# Editing a nanobody against a bacterial Aha1-like domain

The target is a bacterial Activator of Hsp90 ATPase homologue 1/2-like C-terminal domain-containing protein.

Target sequence: MKVEISLVGKEIIGVKTFDAPRELVWEAWTDPKQVAIWWGPNGFTNTIHEMDVKPGGIWRFMMHGPDGTDYPNHIQYIEVVKPEKLVYDHGDDANPKQFHVIVLFEEEGSKTKLTMRTIFPSEEEAKEISKYAVDGLGQTLGRLREFLEKK

Starting nanobody, numbered sequentially: EVQLVESGGGLVQPGGSLRLSCAASRFTLNNYNLYWVRQAPGKGLEWVSEILRIYPGSKYPDSVKGRFTISRDNAKNTLYLQMNSLRPEDTAVYYCAASPKIRPGSERGGPFDYRGQGTLVTVSS

All structures and binding outcomes here are computed, not measured.

## CDR2 and its CDR1 neighbour

Step 1 is P56H. The binder's Pro56, in CDR2, rests against target Pro41, Phe44 and Tyr71. The predicted outcome for binding is a loss, so the starting design remains the parent sequence, on which the next edit is made. The variant has no reliable pose, but a larger, polar histidine probably suits this aromatic patch less well than compact, rigid proline.

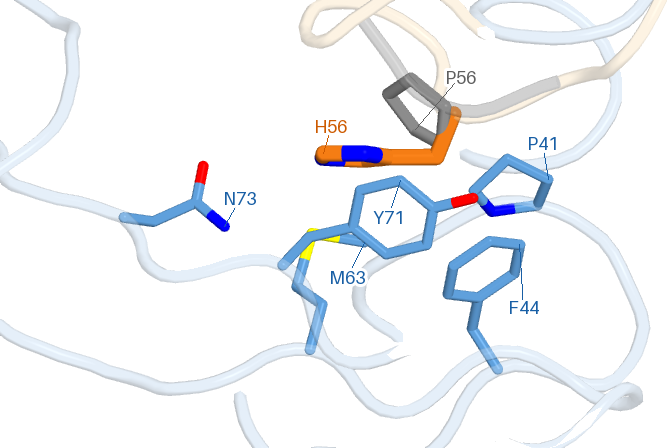
P56H beside target Pro41, Phe44 and Tyr71, with the old side chain gray, the new one orange and target residues blue. In every panel, a dashed line is a polar contact in that particular model; a bond that most other predictions lack is treated as absent in the text.

Step 2 is I54F/S58A. Binder Ile54 lies against target Gly91 and Gln98, while Ser58 grazes target Tyr132. Against the parent sequence, the pair is predicted to be worse. Its placement is uncertain. Phenylalanine may crowd the target's strands, although the two edits cannot be judged separately.

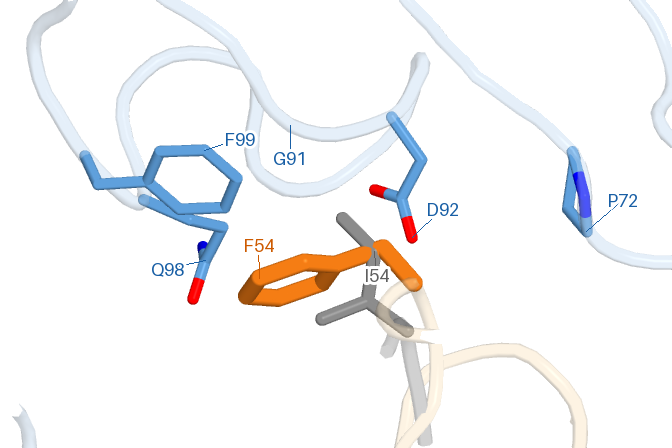
I54F near target Gly91, Asp92, Gln98 and Phe99.

Step 3, N31A, trims a CDR1 residue that brushes target Ala94 and Asn95. The model estimates that this diminishes binding. No dependable pose emerges, and such light contacts do little to explain the loss.

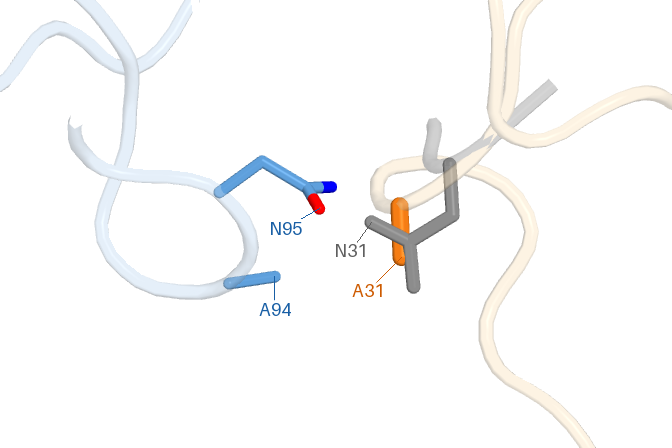
N31A beside target Ala94 and Asn95.

Step 4, N31Y/Y55R, changes the same asparagine together with binder Tyr55, which leans on target Ile129, Tyr132 and Ala133. The computed consequence for complex formation is a loss, again without a clear pose. A charge on that largely nonpolar surface is a plausible cause, but the edit at 31 may contribute.

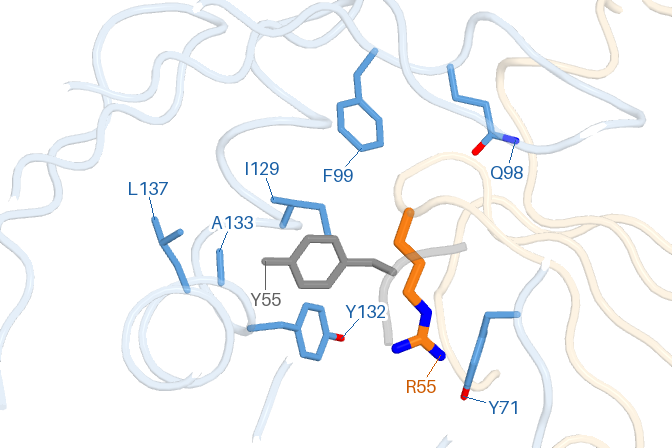
Y55R with target Phe99, Ile129, Tyr132 and Ala133.

## The helical face and adjoining residues

Step 5 is N33Y/G105E. Asn33 in CDR1 has no lasting target contact, and Gly105 in CDR3 only skims target Glu128. The predicted outcome is an improvement, and both edits enter the parent sequence.

The new Tyr33 hydrogen-bonds to target Glu125, whereas binder Glu105 finds no steady partner. Binder Ile54 also gains contact with target Asp92, and binder Arg53 loses a hydrogen bond to target Gln98. Tyrosine's longer reach is an attractive explanation, but neither edit is tested alone.

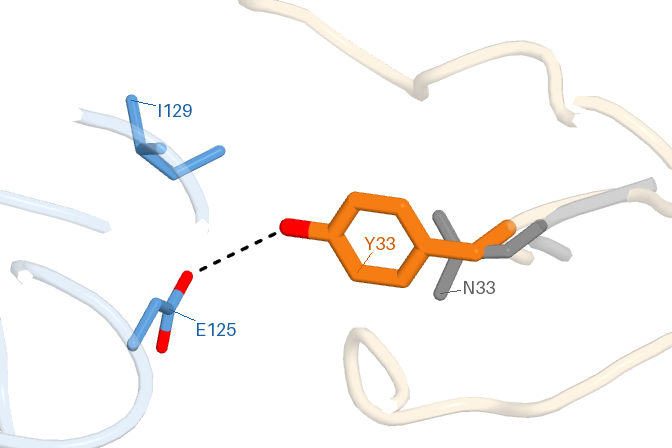
N33Y near target Glu125 and Ile129.

Step 6, R103L, replaces a CDR3 arginine that just reaches target Glu128. Modelled binding is about equivalent to that of the parent sequence, and the edit is not kept. Leucine makes the same glancing contact, which suggests that the positive charge contributes little here.

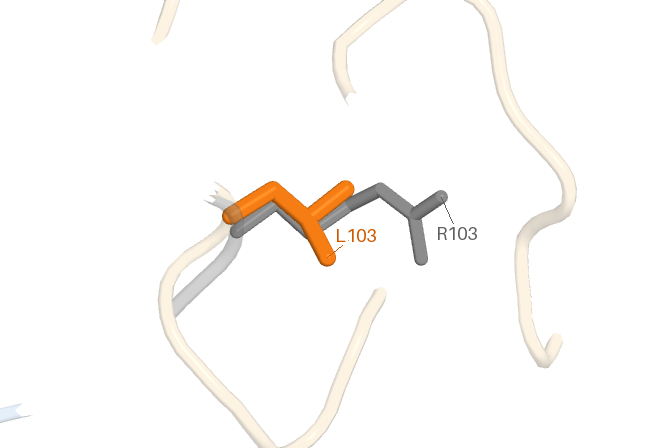
R103L, with no target residue close enough to draw.

Step 7 is L52Y, at a CDR2 leucine that sits against target Tyr132. The model estimates that binding falls sharply. It cannot place the variant with confidence; the longer ring and its hydroxyl may not fit where leucine meets the target's aromatic side chain.

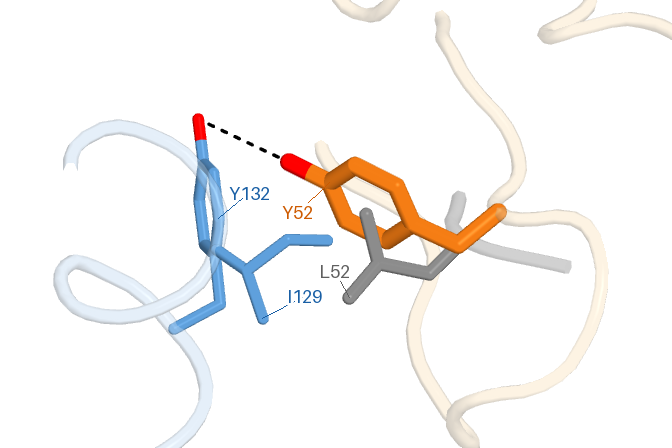
L52Y beside target Ile129 and Tyr132.

Step 8 is R53S. In the parent sequence, binder Arg53 forms a salt bridge with target Asp92. The predicted consequence is a large loss, with no trustworthy pose. Serine has neither arginine's charge nor its reach, and either could matter.

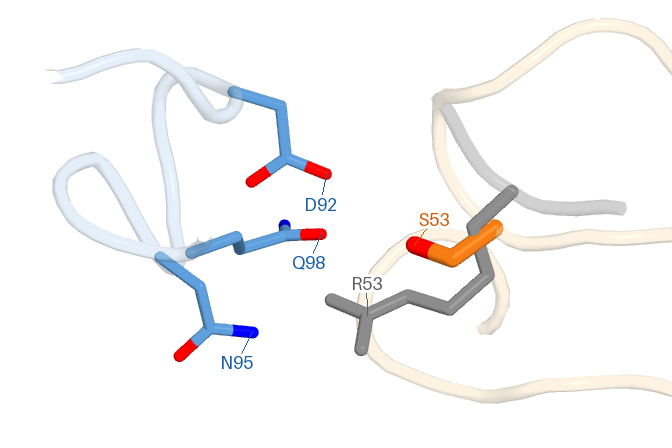
R53S with target Asp92, Asn95 and Gln98.

Step 9, I102L, alters a CDR3 residue nestled against target Glu125, Glu128 and Ile129. The computed outcome for binding is a loss. Leucine retains the latter two contacts but gives up target Glu125, so isoleucine's branch near the backbone probably fits this helix better.

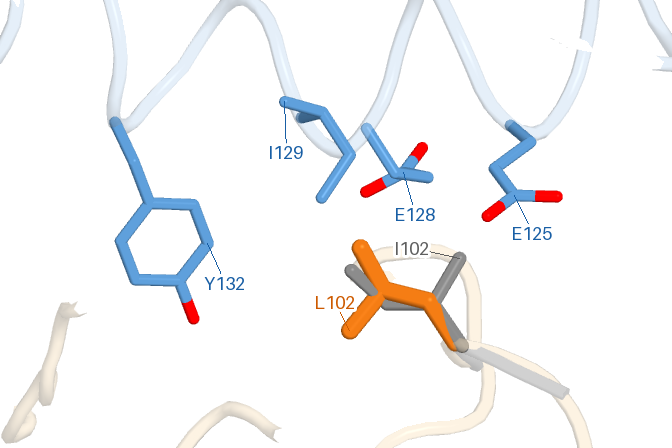
I102L against target Glu125, Glu128 and Ile129.

Step 10, Y55N, returns to the binder tyrosine covering target Ile129, Tyr132 and Ala133. Compared with the parent sequence, it is predicted to be far worse, and its pose is unresolved. Together with step 4, this suggests that the patch favors a broad aromatic surface over a polar or charged group.

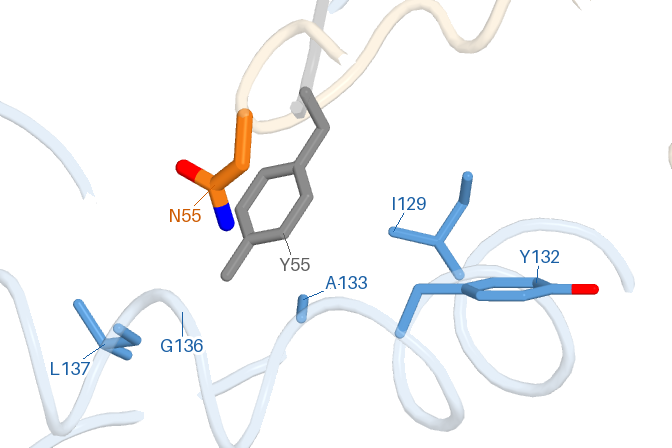
Y55N near target Ile129, Tyr132 and Ala133.

## The CDR2 tip and CDR3

Step 11 is I54A. Binder Ile54 now touches target His90, Gly91, Asp92, Gln98 and Phe99. The model estimates that the edit greatly boosts binding, and it joins the parent sequence.

Ala54 still meets target Gly91, and its backbone hydrogen-bonds to target Asn73 and Gln98. The smaller side chain likely lets the main chain approach these polar groups, which would also fit the loss with phenylalanine in step 2.

The neighbours adjust too. Binder Asn31 gains a hydrogen bond to target Asn95, binder Leu52 reaches target Ile129, and binder Arg53 trades its salt bridge for contact with target Gln98. Binder Tyr55 and Pro56 let go of target Ala133 and Pro41, respectively. A side chain that touches many residues is not necessarily a good fit.

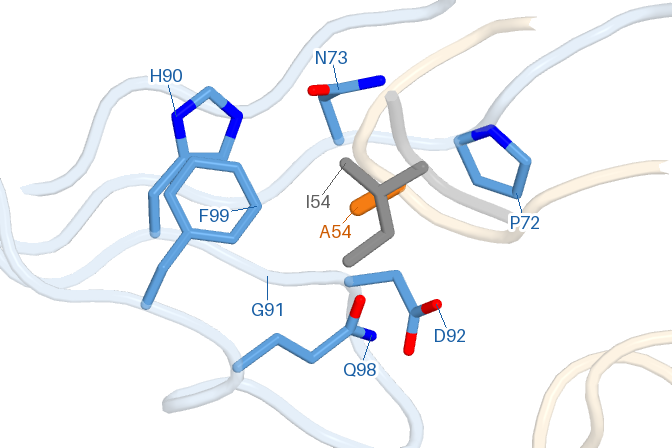
I54A among target Asn73, Gly91, Asp92 and Gln98.

Step 12, E107G, removes a CDR3 side chain with no persistent target contact. The computed consequence for complex formation is a large loss. There is no reliable pose, and the contacts do not explain the result. Glycine may make the loop too flexible.

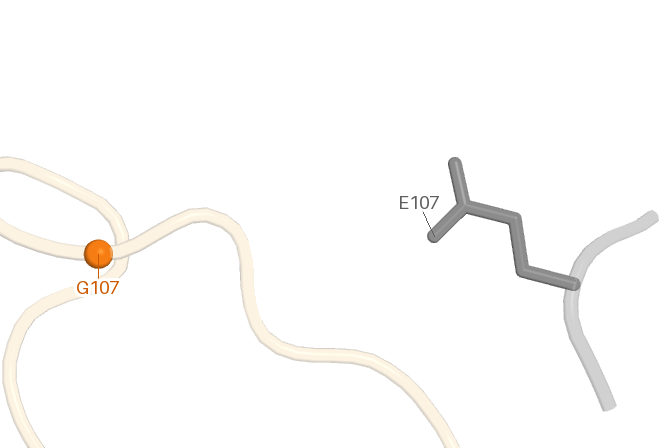
E107G laid onto the parent's pose, with no target residue near enough to draw.

Step 13 is R53S again, now with binder Arg53 lying against target Gln98. The predicted outcome is once more a large loss, without a settled pose. Because this parent lacks the salt bridge, arginine's long side chain probably matters for packing or loop shape as well.

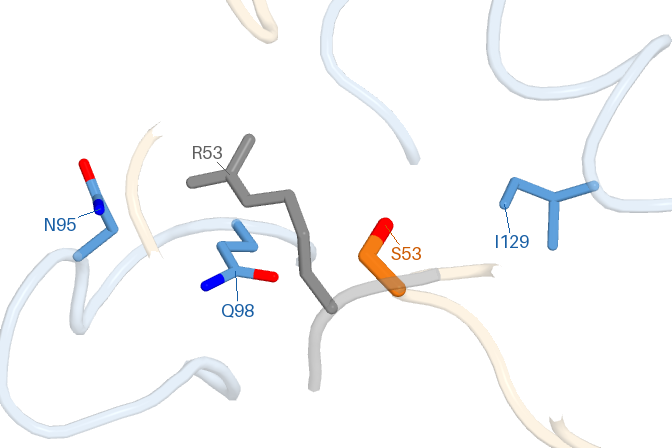
R53S laid onto the parent's pose, near target Asn95, Gln98 and Ile129.

Step 14 is L52I, where binder Leu52 contacts target Ile129 and Tyr132. Relative to the parent sequence, modelled binding is far worse, and the variant cannot be placed reliably. Isoleucine matches leucine in size but branches earlier. With tyrosine also disfavored, the position seems to need leucine's particular shape.

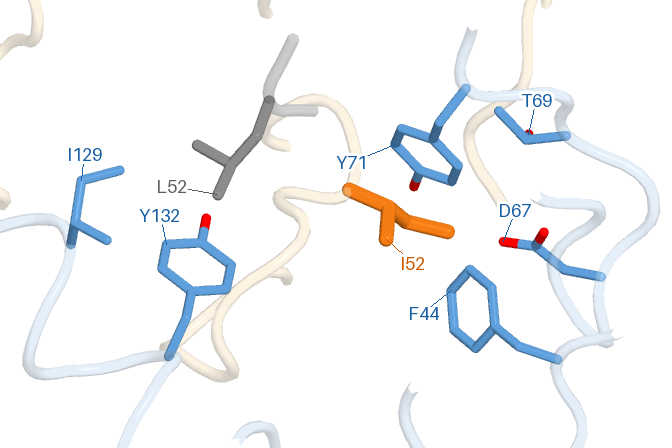
L52I laid onto the parent's pose, near target Tyr71, Ile129 and Tyr132.

Step 15 is R103D/P104A in CDR3. Both old residues brush target Glu128, and the proline also grazes target Glu124. The model estimates that binding is greatly diminished and finds no convincing pose. Since leucine is tolerated at 103, losing arginine alone is an unlikely cause. Aspartate may repel the target's glutamates, alanine may loosen the loop, or both.

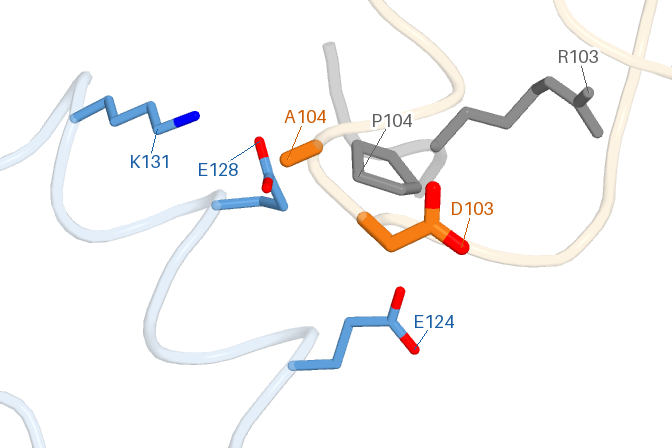
R103D/P104A laid onto the parent's pose, beside target Glu124, Glu128 and Lys131.

## The flanks of CDR2

Step 16 is I51L. Binder Ile51 rests on Thr69 and Tyr71 in a target strand. The predicted consequence for binding is a gain, and the edit is carried into the parent sequence.

Leu51 keeps only target Tyr71, while the binder's framework Arg72 regains packing and a backbone hydrogen bond with target Thr69. The hydrogen bonds from binder Asn31 to target Asn95 and from binder Ala54 to target Gln98 disappear, as does a contact between the binder's own Thr69 and target Asp67. Moving the side chain's branch outward may let the framework settle against the strand.

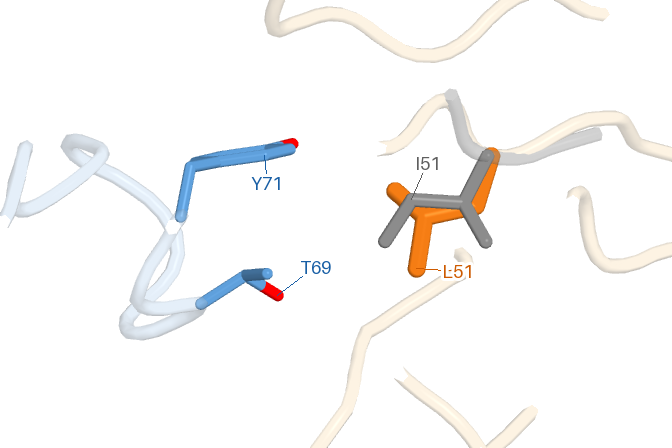
I51L beside target Thr69 and Tyr71.

Step 17, S58I, enlarges the binder serine that lightly touches target Tyr132. The predicted outcome is a large loss, so serine stays. No firm pose is available, but a bulky, branched residue may crowd the interface or distort the CDR2 turn.

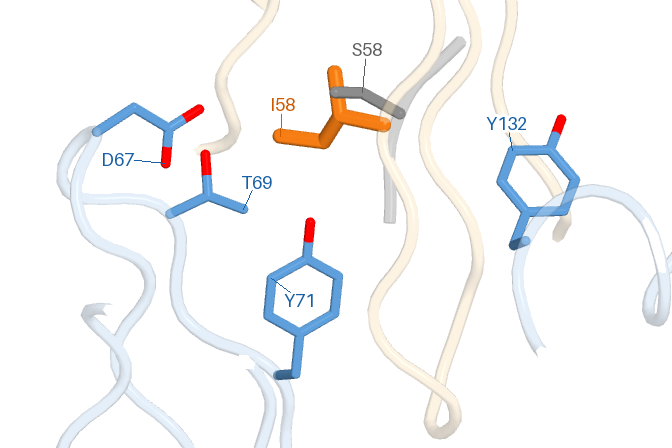
S58I near target Asp67, Thr69, Tyr71 and Tyr132.

## The interface as a whole

The best design carries N33Y/I51L/I54A/G105E. It is predicted to bind far better than the start, with a confidently modelled interface.

Final sequence: EVQLVESGGGLVQPGGSLRLSCAASRFTLNNYYLYWVRQAPGKGLEWVSELLRAYPGSKYPDSVKGRFTISRDNAKNTLYLQMNSLRPEDTAVYYCAASPKIRPESERGGPFDYRGQGTLVTVSS

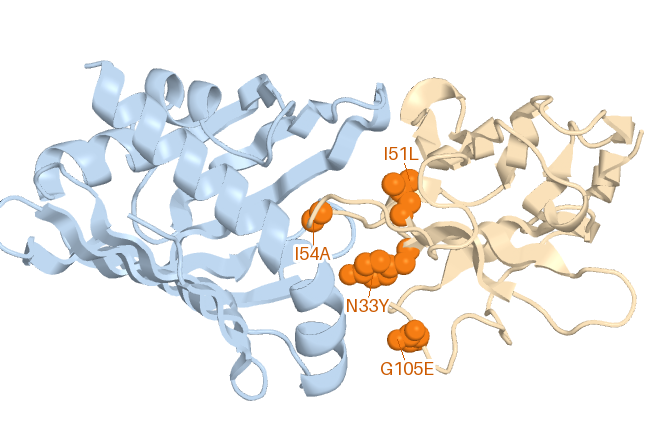
The final complex, with the target pale blue, the binder pale orange and side chains that differ from the start as orange spheres.

The predictions favor a binder whose CDR2 covers the target's aromatic and aliphatic residues with closely fitted side chains. In the final model, binder Leu51 meets target Tyr71, Leu52 meets target Tyr132, Tyr55 lies on target Phe99 and Ile129, and Pro56 sits against target Phe44, Met63 and Tyr71. Binder position 54 is best small, with its backbone bonded to target Asn73, and position 53 favors a long arginine, here paired again with target Asp92.

Around this core, binder Glu50 hydrogen-bonds to target Tyr132, and framework Arg72 and Asn74 hold the backbone of target Asp70. On the helix, the predictions favor isoleucine at binder position 102, while binder Arg108 pairs with target Glu128. The hydrogen bond from binder Tyr33 is not among the final contacts, so its lasting role is uncertain.

The predictions argue against reshaping binder Leu52, shortening Arg53, putting polar residues at 55 or 56, or adding bulk at 58 and probably 54. They also favor keeping binder Asn31 and Glu107, although both look dispensable from their contacts when edited.